# A review of nanobody designs against AcpT

The starting design is a 115-residue nanobody (VHH) directed at the 4'-phosphopantetheinyl transferase AcpT. Every structure and outcome described here is computed, and none rests on a binding measurement.

Target sequence: MYQVLLGKISSLSTDQWAQALSQYAPQGAQRARWLAGRGLLSRVLAPQPLPEIVYREQGKPVFADEYPLWFSVSHSEDDIALIISDEGDVGCSLEHIRPQENWPTLANAVFSNAEHDALEKETSENKLSTFWRIWTLKKAILKQRGGHSWQMVSIDSSAALHSTSQCRTGLLSLAVCTTTPFEITASLIHSVHAELAEK

Starting design: QVQLQESGGGLVQAGGSLRLSCAASGSISSGHMLTWYRQAPGKQREWVATMHRNGRIYYASSVEGRFTLSRDNAKNTVYLQMNSLKPEDTAVYYCNLMERFQWYWGQGTQVTVSS

The predicted pose of the binder on its target:
């Protein structure tokens, strides 16, 4: 089973779950996104405390002691997504679909031949959104594996159709990579707010 | 609507054994996880062991090799066999069922291990 949550870092980093973790949070620029991500996990597991989180060799955070839930967190600007599962390793990637002047250079550096073919088939108007879709899918696969960003060149999203899914919600591209088949849709995303007074 | 009842707690000497039971009643799907947690005085509740819905059993490192989960499907009951008990195992033990990220708790059973 899979649960996908989406929310705002600026909102979630100050809610009750995030504040309960404040003494463990890093200082500086990463603090708010760390609090929002850990707070989302704590919220899903409430009322029990958040299990200890440790890091695999290449930096993927996981629950310690083989606690049998799997998660992945991704952020873009003020948006943050969480996928959680009881079925095995997961990855998620969240990106704003935005103008990117150097996207052809990025694609040349990391896309497979099949991924380049997908770009070439698109009209000029669709190439940017297709770039972001492929980029988001590749990052979700990387996140599931727990790999470093330089390993993007070794990932082919066209070869992972049974383990990946992507959807667009507003200006966001959200992709997941899962151990069992799961199709993400905008209706399956749980929007999370700090309080009901939010407008 | 799931109801959980723990039993089998008590006082035991260090090195002794106890078997806890968690009897589940109500509407239960086959897609649930059944977990034991424990809470020692002044500490947060900690994970002990899970019978996962895929049939695999997971143990916390502090109890692995000493504690064993088993299930009697006919009685809809899960057992936690606790061997080689230590004073550090003294806690209230809680049975928990998770289905679709909804959590159901029992009332707990006290285990006390004397030195």
């Amino acid at each position: 089973m899979y649960q996908v949550l989406l929310g705002k870092i600026s909102s979630l980093s100050t809610d009750q779950w995030a504040q309960a973790l404040s003494q463990y949070a890093p200082q500086g620029a990463q603090r708010a996104r760390w609090l929002a991500g850990r707070g989302l996990l704590s919220r899903v597991l409430a009322p029990q405390p958040l299990p200890e989180i440790v890091y695999r060799e290449q930096g993927k955070p996981v629950f310690a002691d083989e606690y049998p839930l799997w998660f992945s967190v991704s952020h873009s600007e003020d948006d943050i997504a969480l996928i959680i599962s009881d079925e095995g390793d997961v990855g998620c990637s969240l990106e704003h679909i935005r103008p990117q002047e150097n996207w052809p250079t990025l694609a040349n550096a990391v896309f497979s031949n099949a991924e380049h073919d997908a770009l070439e088939k698109e009209t000029s108007e669709n190439k940017l959104s297709t770039f972001w879709r492929i980029w988001t899918l590749k990052k979700a696969i990387l996140k599931q594996r727990g790999g470093h960003s330089w390993q993007m060149v070794s990932i082919d999203s066209s070869a992972a159709l049974h383990s990946t899914s992507q959807c667009r919600t507003g200006l966001l591209s959200l992709a997941v990579c899962t151990t069992t088949p799961f199709e993400i849709t905008a209706s399956l995303i749980h929007s999370v707010h700090a309080e009901l007074a939010e407008k | 609507q799931v109801q959980l009842q723990e039993s089998g707690g008590g006082l035991v000497q260090a090195g002794g054994s106890l078997r806890l039971s968690c009897a589940a009643s109500g509407s239960i799907s086959s897609g649930h996880m059944l977990t034991w947690y424990r809470q020692a005085p002044g500490k947060q509740r900690e994970w002990v062991a899970t019978m996962h819905r895929n049939g695999r059993i997971y143990y916390a490192s502090s109890v692995e090799g000493r504690f064993t989960l088993s299930r009697d499907n006919a009685k809809n009951t899960v057992y936690l066999q606790m061997n080689s008990l230590k004073p550090e195992d003294t806690a209230v033990y809680y049975c928990n069922l998770m289905e679709r990220f909804q959590w159901y708790w029992g009332q707990g059973t006290q285990v006390t291990v004397s030195s």

Residues are numbered sequentially along each chain, not by an antibody scheme.

The nanobody sits against the target with both its loops and its framework. In CDR3, Phe101 lies against the target's Met1, Gln3, Val44, Ile84 and Ser85, while Trp103 hydrogen-bonds to the backbone of Val44 at the end of a helix. CDR2 reaches the target's Pro68, Asp86 and Glu87. From the framework, Trp47 covers the target loop from Asp65 to Pro68, and Tyr37 and Ser61 hydrogen-bond to that loop's Tyr67 and Asp65, respectively.

Each trial makes a replacement in the reference, the best design up to that point, and is compared with it. The starting design is the first reference.

## Trial 1: Y59H

The binder's Tyr59, in CDR2, only grazes the target's Asp65. Histidine in its place is favored by the calculation, and Y59H becomes the reference.

His59 is just as marginal a contact. Elsewhere, the binder's Met98 now meets Asp86 and Phe101 reaches Tyr2, while Trp47 loses Glu66. The benefit may come from a small shift in how the nanobody sits.

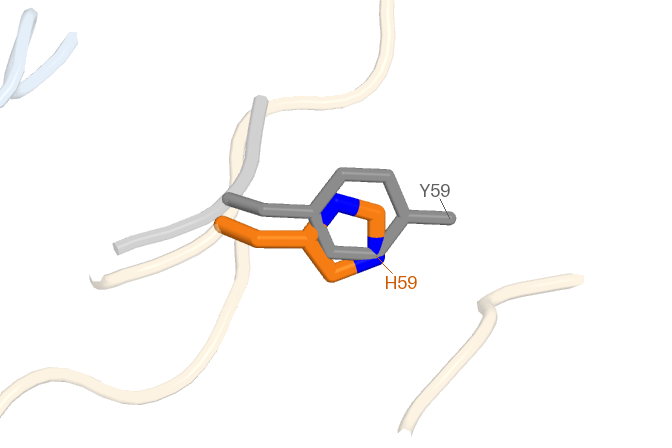
Y59H, with the old side chain in gray and the new one in orange; target residues, blue in these close-ups, are too distant to be drawn here. The close-ups each come from a single predicted structure, whose polar contacts are dashed; the discussion ignores those that don't recur across predictions.

## Trial 2: I57E

Ile57 in CDR2 has no lasting contact with the target. The calculation is essentially indifferent to glutamate here, so the reference stays.

Glu57 finds no partner either, which suggests that this position lies outside the interface and can tolerate a charge.

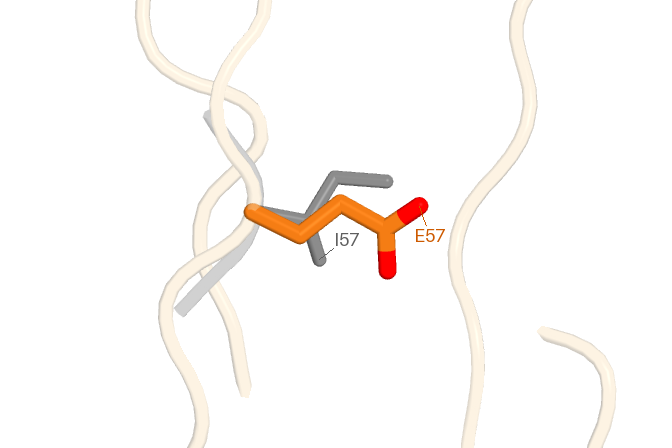
I57E, with no target residue near enough to be drawn.

## Trial 3: M33V

Met33 in CDR1 brushes the target's Pro68 and Leu69. Shortening it to valine is strongly disfavored, and the replacement is dropped.

Val33 makes only a glancing contact with Asp86, and the binder's Tyr37 gains a hydrogen bond to Gln48. Such light contacts hardly explain so large an effect. The long, flexible methionine may fill space or support neighboring loops in a way that a short, branched side chain cannot.

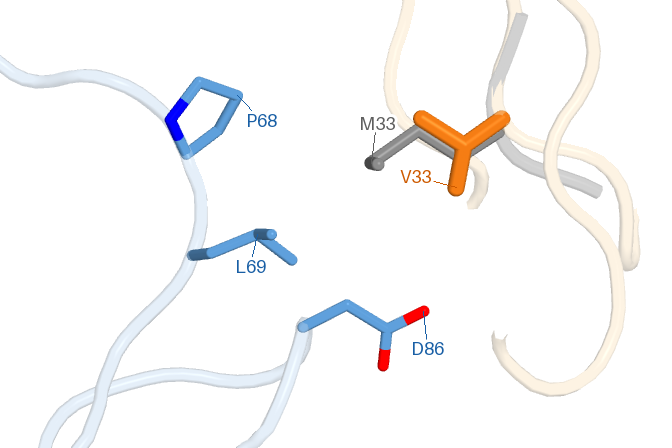
M33V beside the target's Pro68, Leu69 and Asp86.

## Trial 4: F101L

Phe101 in CDR3 rests against the target's Met1, Tyr2, Gln3, Ile84 and Ser85. The calculation disfavors leucine by a wide margin, and phenylalanine stays.

Leu101 holds on to Met1 and Gln3 alone, and the binder's Trp103 loses its hydrogen bond to Val44. Hydrophobicity is apparently not enough: a broad ring seems necessary to span the target's strands here.

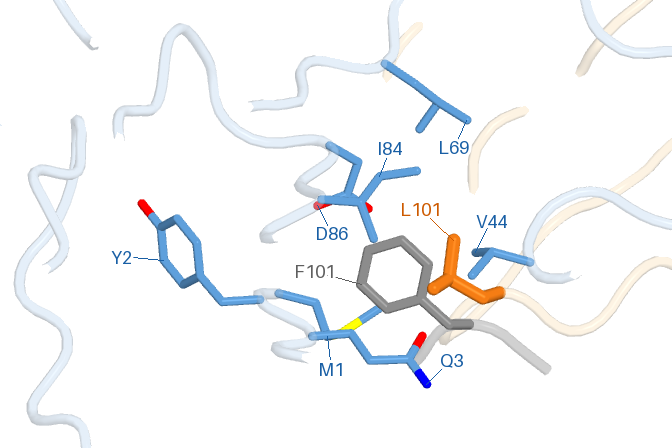
F101L with target residues including Met1, Tyr2, Gln3 and Ile84.

## Trial 5: R56Y

Arg56 in CDR2 forms a salt bridge with the target's Glu66. Tyrosine at this position is disfavored by the calculation and is not kept.

Tyr56 makes no sustained contact, though the binder's Tyr37 picks up a hydrogen bond to Gln48. The likely cost is the lost charge pair with this acidic part of the loop.

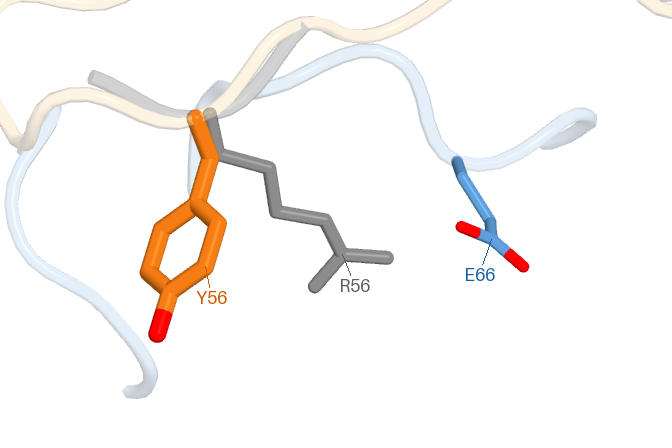
R56Y and the target's Glu66.

## Trial 6: F101Y

This replacement adds a hydroxyl to Phe101, whose ring contacts the target's first residues along with Ile84 and Ser85. It is heavily disfavored, leaving the reference unchanged.

The variant cannot be placed on the target with confidence. A plausible reading is that the hydroxyl at the ring's tip points into nonpolar surroundings, where it would give up water without finding a hydrogen-bond partner.

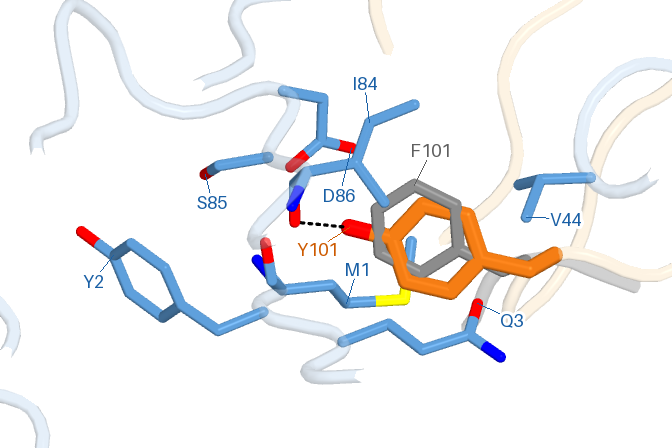
F101Y with target residues including Met1, Gln3, Val44, Ile84 and Ser85.

## Trial 7: F101D

Aspartate takes the place of Phe101, the ring lying between the target's Met1 to Gln3 and its Ile84 and Ser85. The calculation strongly disfavors it, and it is set aside.

No reliable binding arrangement emerges. Aspartate probably both leaves the ring's space empty and brings a charge against a largely nonpolar surface.

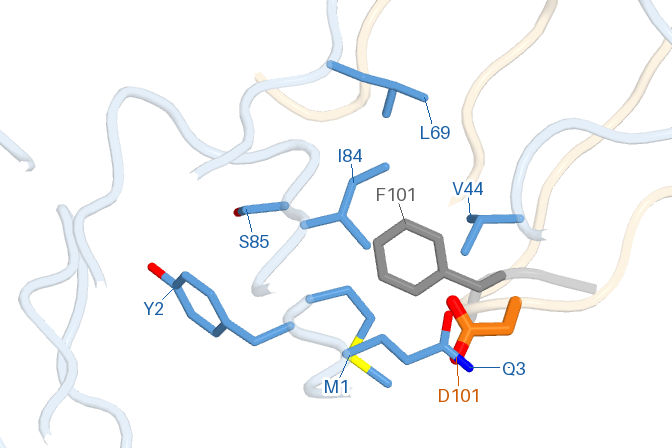
F101D laid onto the reference's pose, near the target's Met1, Gln3, Val44, Leu69 and Ile84.

## Trial 8: W103L

Trp103 in CDR3 hydrogen-bonds to the backbone of the target's Val44 and leans on Leu45 and Leu69. Leucine is sharply disfavored here, so tryptophan remains.

The modelled complex becomes too uncertain to read contacts from. Tryptophan offers a wide nonpolar face and a ring NH suited to a backbone carbonyl at a helix end. Leucine has less surface and no side-chain donor, and either loss could be responsible.

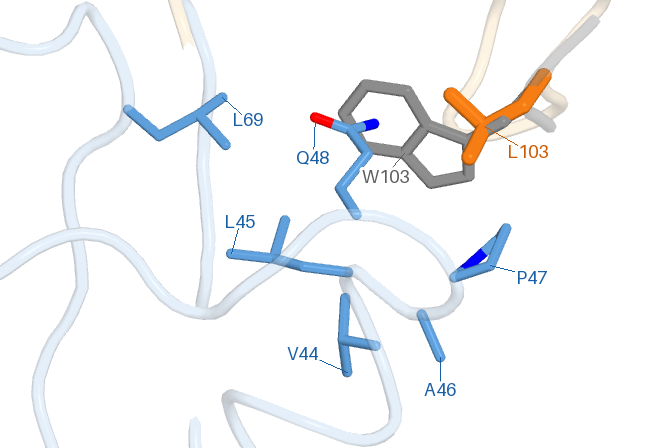
W103L with the target's Val44 to Gln48 and Leu69.

## Trial 9: F101E

Glutamate replaces Phe101 at its contact with the target's Met1, Tyr2, Gln3, Ile84 and Ser85. This variant is far less favored than the reference and is discarded.

Its position on the target is unresolved. The extra length over aspartate brings no rescue, consistent with a site that suits a ring and resists a carboxylate, perhaps partly because the target's Asp86 is nearby.

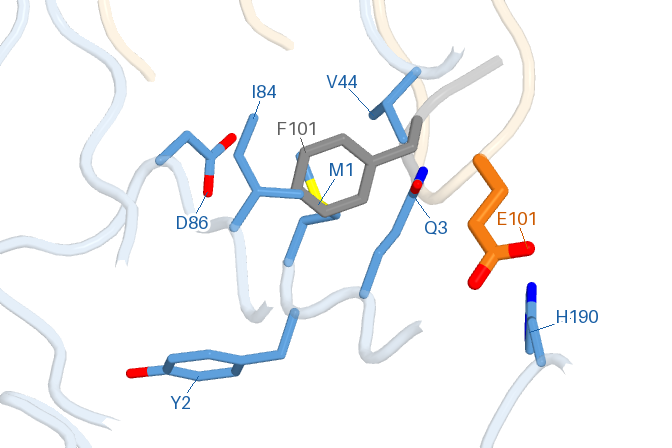
F101E with target residues including Met1, Gln3, Val44, Ile84 and Asp86.

## Trial 10: Y58L

Tyr58 in CDR2 lies against the target's Glu66 and Pro68. The calculation weighs heavily against leucine, and the reference keeps its tyrosine.

The variant settles into no dependable pose. Aromatic rings stack well on proline, and leucine probably cannot reproduce that flat contact with Pro68.

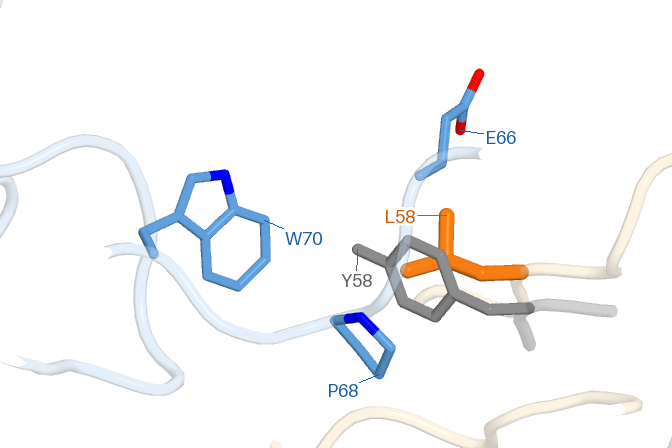
Y58L near the target's Glu66, Pro68 and Trp70.

## Trial 11: Y58N

Here Tyr58, with its contacts to the target's Glu66 and Pro68, gives way to the small, polar asparagine. The replacement is strongly disfavored and is not carried forward.

Asn58 hydrogen-bonds to Glu66, and the binder's Trp47 regains contact with that residue, but position 58 no longer covers Pro68. Taken with the leucine result, this suggests that the ring is worth more than an exposed hydrogen bond.

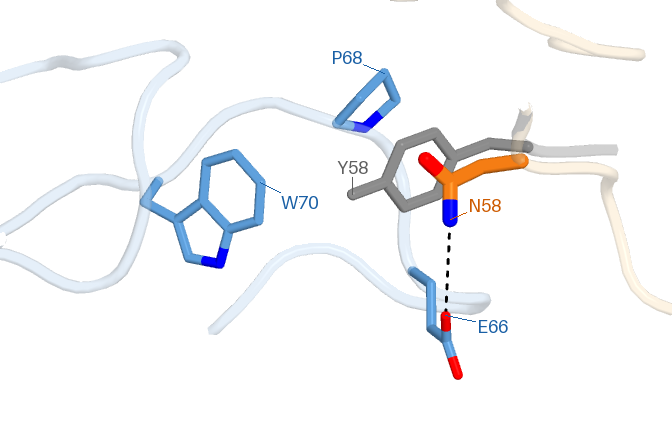
Y58N near the target's Glu66, Pro68 and Trp70.

## Trial 12: H52L

His52 in CDR2 hydrogen-bonds to the backbone of the target's Asp86. The calculation favors leucine, making Y59H+H52L the reference.

Leu52 gives up that bond and nestles against Pro68 and Trp70. The binder's Tyr58 now also reaches Trp70, and Phe101 touches Val44. A compact nonpolar side chain seems to complete a hydrophobic cluster around the target's proline and tryptophan, outweighing the lost polar contact.

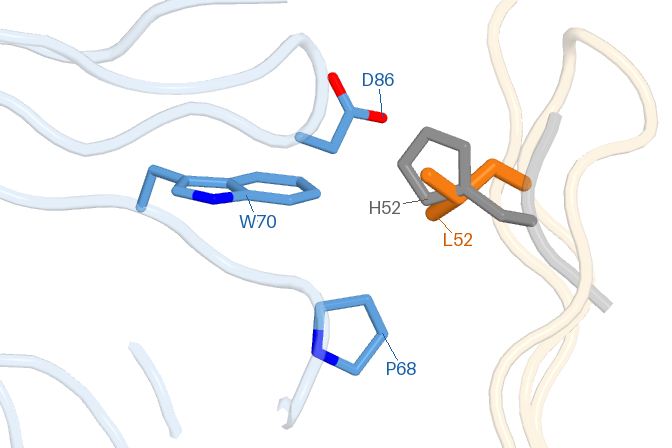
H52L with the target's Pro68, Trp70 and Asp86.

## Trial 13: R100I

Arg100 in CDR3 rests on the target's Met1. Isoleucine is disfavored by a large margin, and arginine is retained.

The calculation finds no convincing placement for the variant. The Met1 contact alone does not explain this, since isoleucine could also pack on methionine. Arginine's reach or charge may matter, or a side chain branched next to the backbone may distort the loop that presents Phe101 and Trp103.

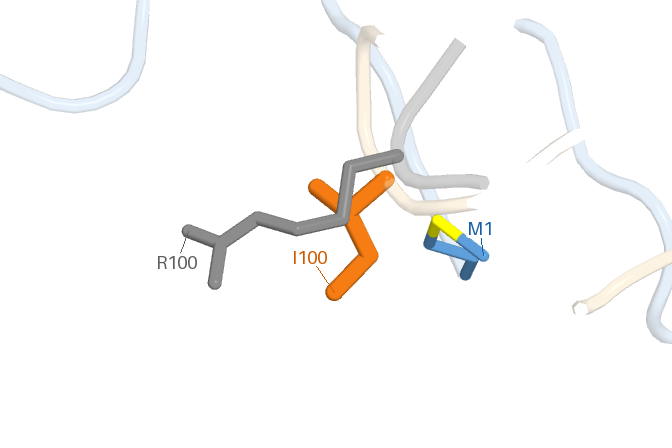
R100I laid onto the reference's pose, beside the target's Met1.

## Trial 14: L52Y

Leu52 sits against the target's Pro68 and Trp70. Exchanging it for tyrosine is strongly disfavored by the calculation, so the reference stands.

No well-defined complex is predicted. The space beside the binder's Tyr58 may be too tight for a large, rigid ring, although this trial cannot separate the ring from its hydroxyl.

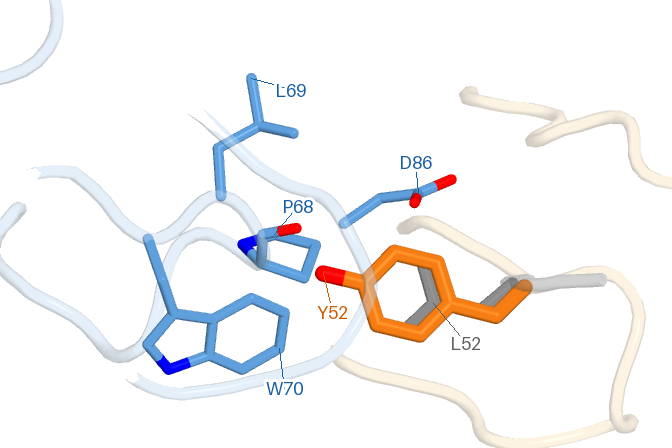
L52Y laid onto the reference's pose, with the target's Pro68, Leu69, Trp70 and Asp86.

## Trial 15: F101W

In the current reference, Phe101 contacts the target's Met1, Tyr2, Gln3, Val44 and Ile84. Tryptophan is favored by the calculation, and the reference becomes Y59H+H52L+F101W.

Trp101 keeps all those contacts and extends to Leu69 and Ser85. Its larger ring system appears to fill the site more completely. That argues against bulk as tyrosine's problem and points to the hydroxyl, though tyrosine was tried before H52L was present.

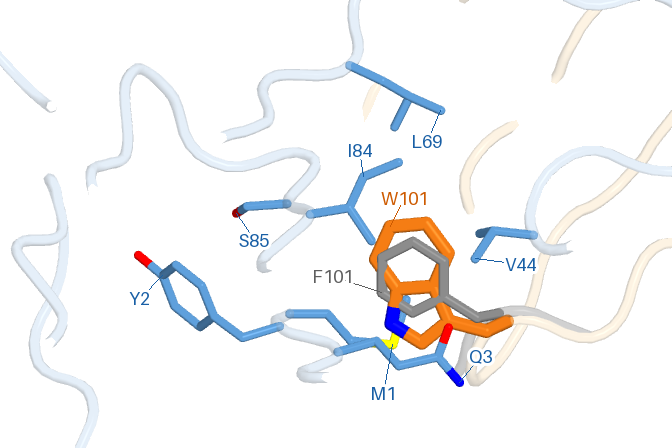
F101W with the target's Met1, Tyr2, Gln3, Val44, Leu69, Ile84 and Ser85.

## Trial 16: L52F

Phenylalanine replaces Leu52 at its contact with the target's Pro68 and Trp70. The calculation strongly disfavors the change, and leucine stays.

This variant also lacks a trustworthy pose. Since phenylalanine has no hydroxyl, the size and shape of the six-membered ring are the likelier obstacle for both it and tyrosine.

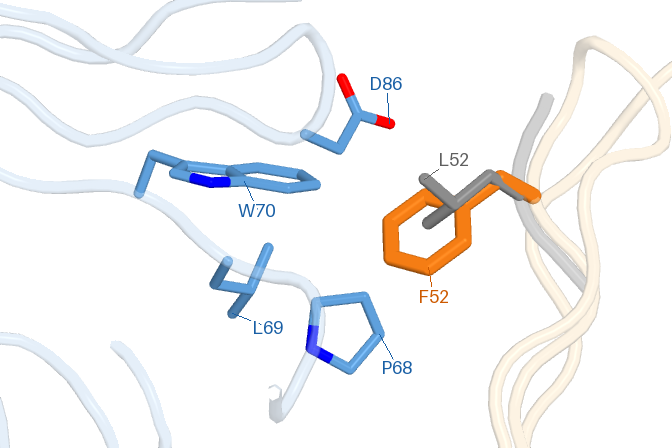
L52F laid onto the reference's pose, with the target's Pro68, Leu69, Trp70 and Asp86.

## The resulting design: Y59H+H52L+F101W

The best design overall carries these three replacements. The calculation favors it far above the starting design and predicts its interface with confidence.

Final design: QVQLQESGGGLVQAGGSLRLSCAASGSISSGHMLTWYRQAPGKQREWVATMLRNGRIYHASSVEGRFTLSRDNAKNTVYLQMNSLKPEDTAVYYCNLMERWQWYWGQGTQVTVSS

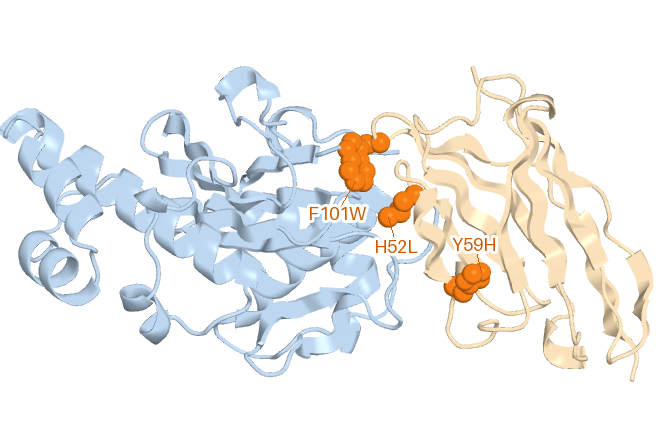
The final complex, with the target in pale blue, the binder in pale orange and the side chains that differ from the start as orange spheres.

## What AcpT wants from a binder

The predictions favor large aromatic side chains at two CDR3 positions. At 101, tryptophan does best, spanning the target's N-terminal residues, Val44, Leu69, Ile84 and Ser85; leucine, tyrosine and the acidic residues all fare badly. At 103, tryptophan combines packing on Leu45 with a hydrogen bond to the Val44 backbone, and leucine is no substitute.

Against the target's Pro68 and Trp70, the predictions favor tyrosine at binder position 58 and compact leucine at 52. They discourage removing the ring from 58 or putting phenylalanine or tyrosine at 52.

Around these anchors, Arg56 is preferred to tyrosine, probably for its pairing with the target's Glu66. Met33, Arg100 and His59 are also favored over the alternatives tried, for reasons the contacts leave unclear, while position 57 tolerates glutamate. The binder's Tyr37, Trp47 and Ser61 hold the target's Asp65 to Pro68 loop in both the starting and final models, but no trial tests their contribution.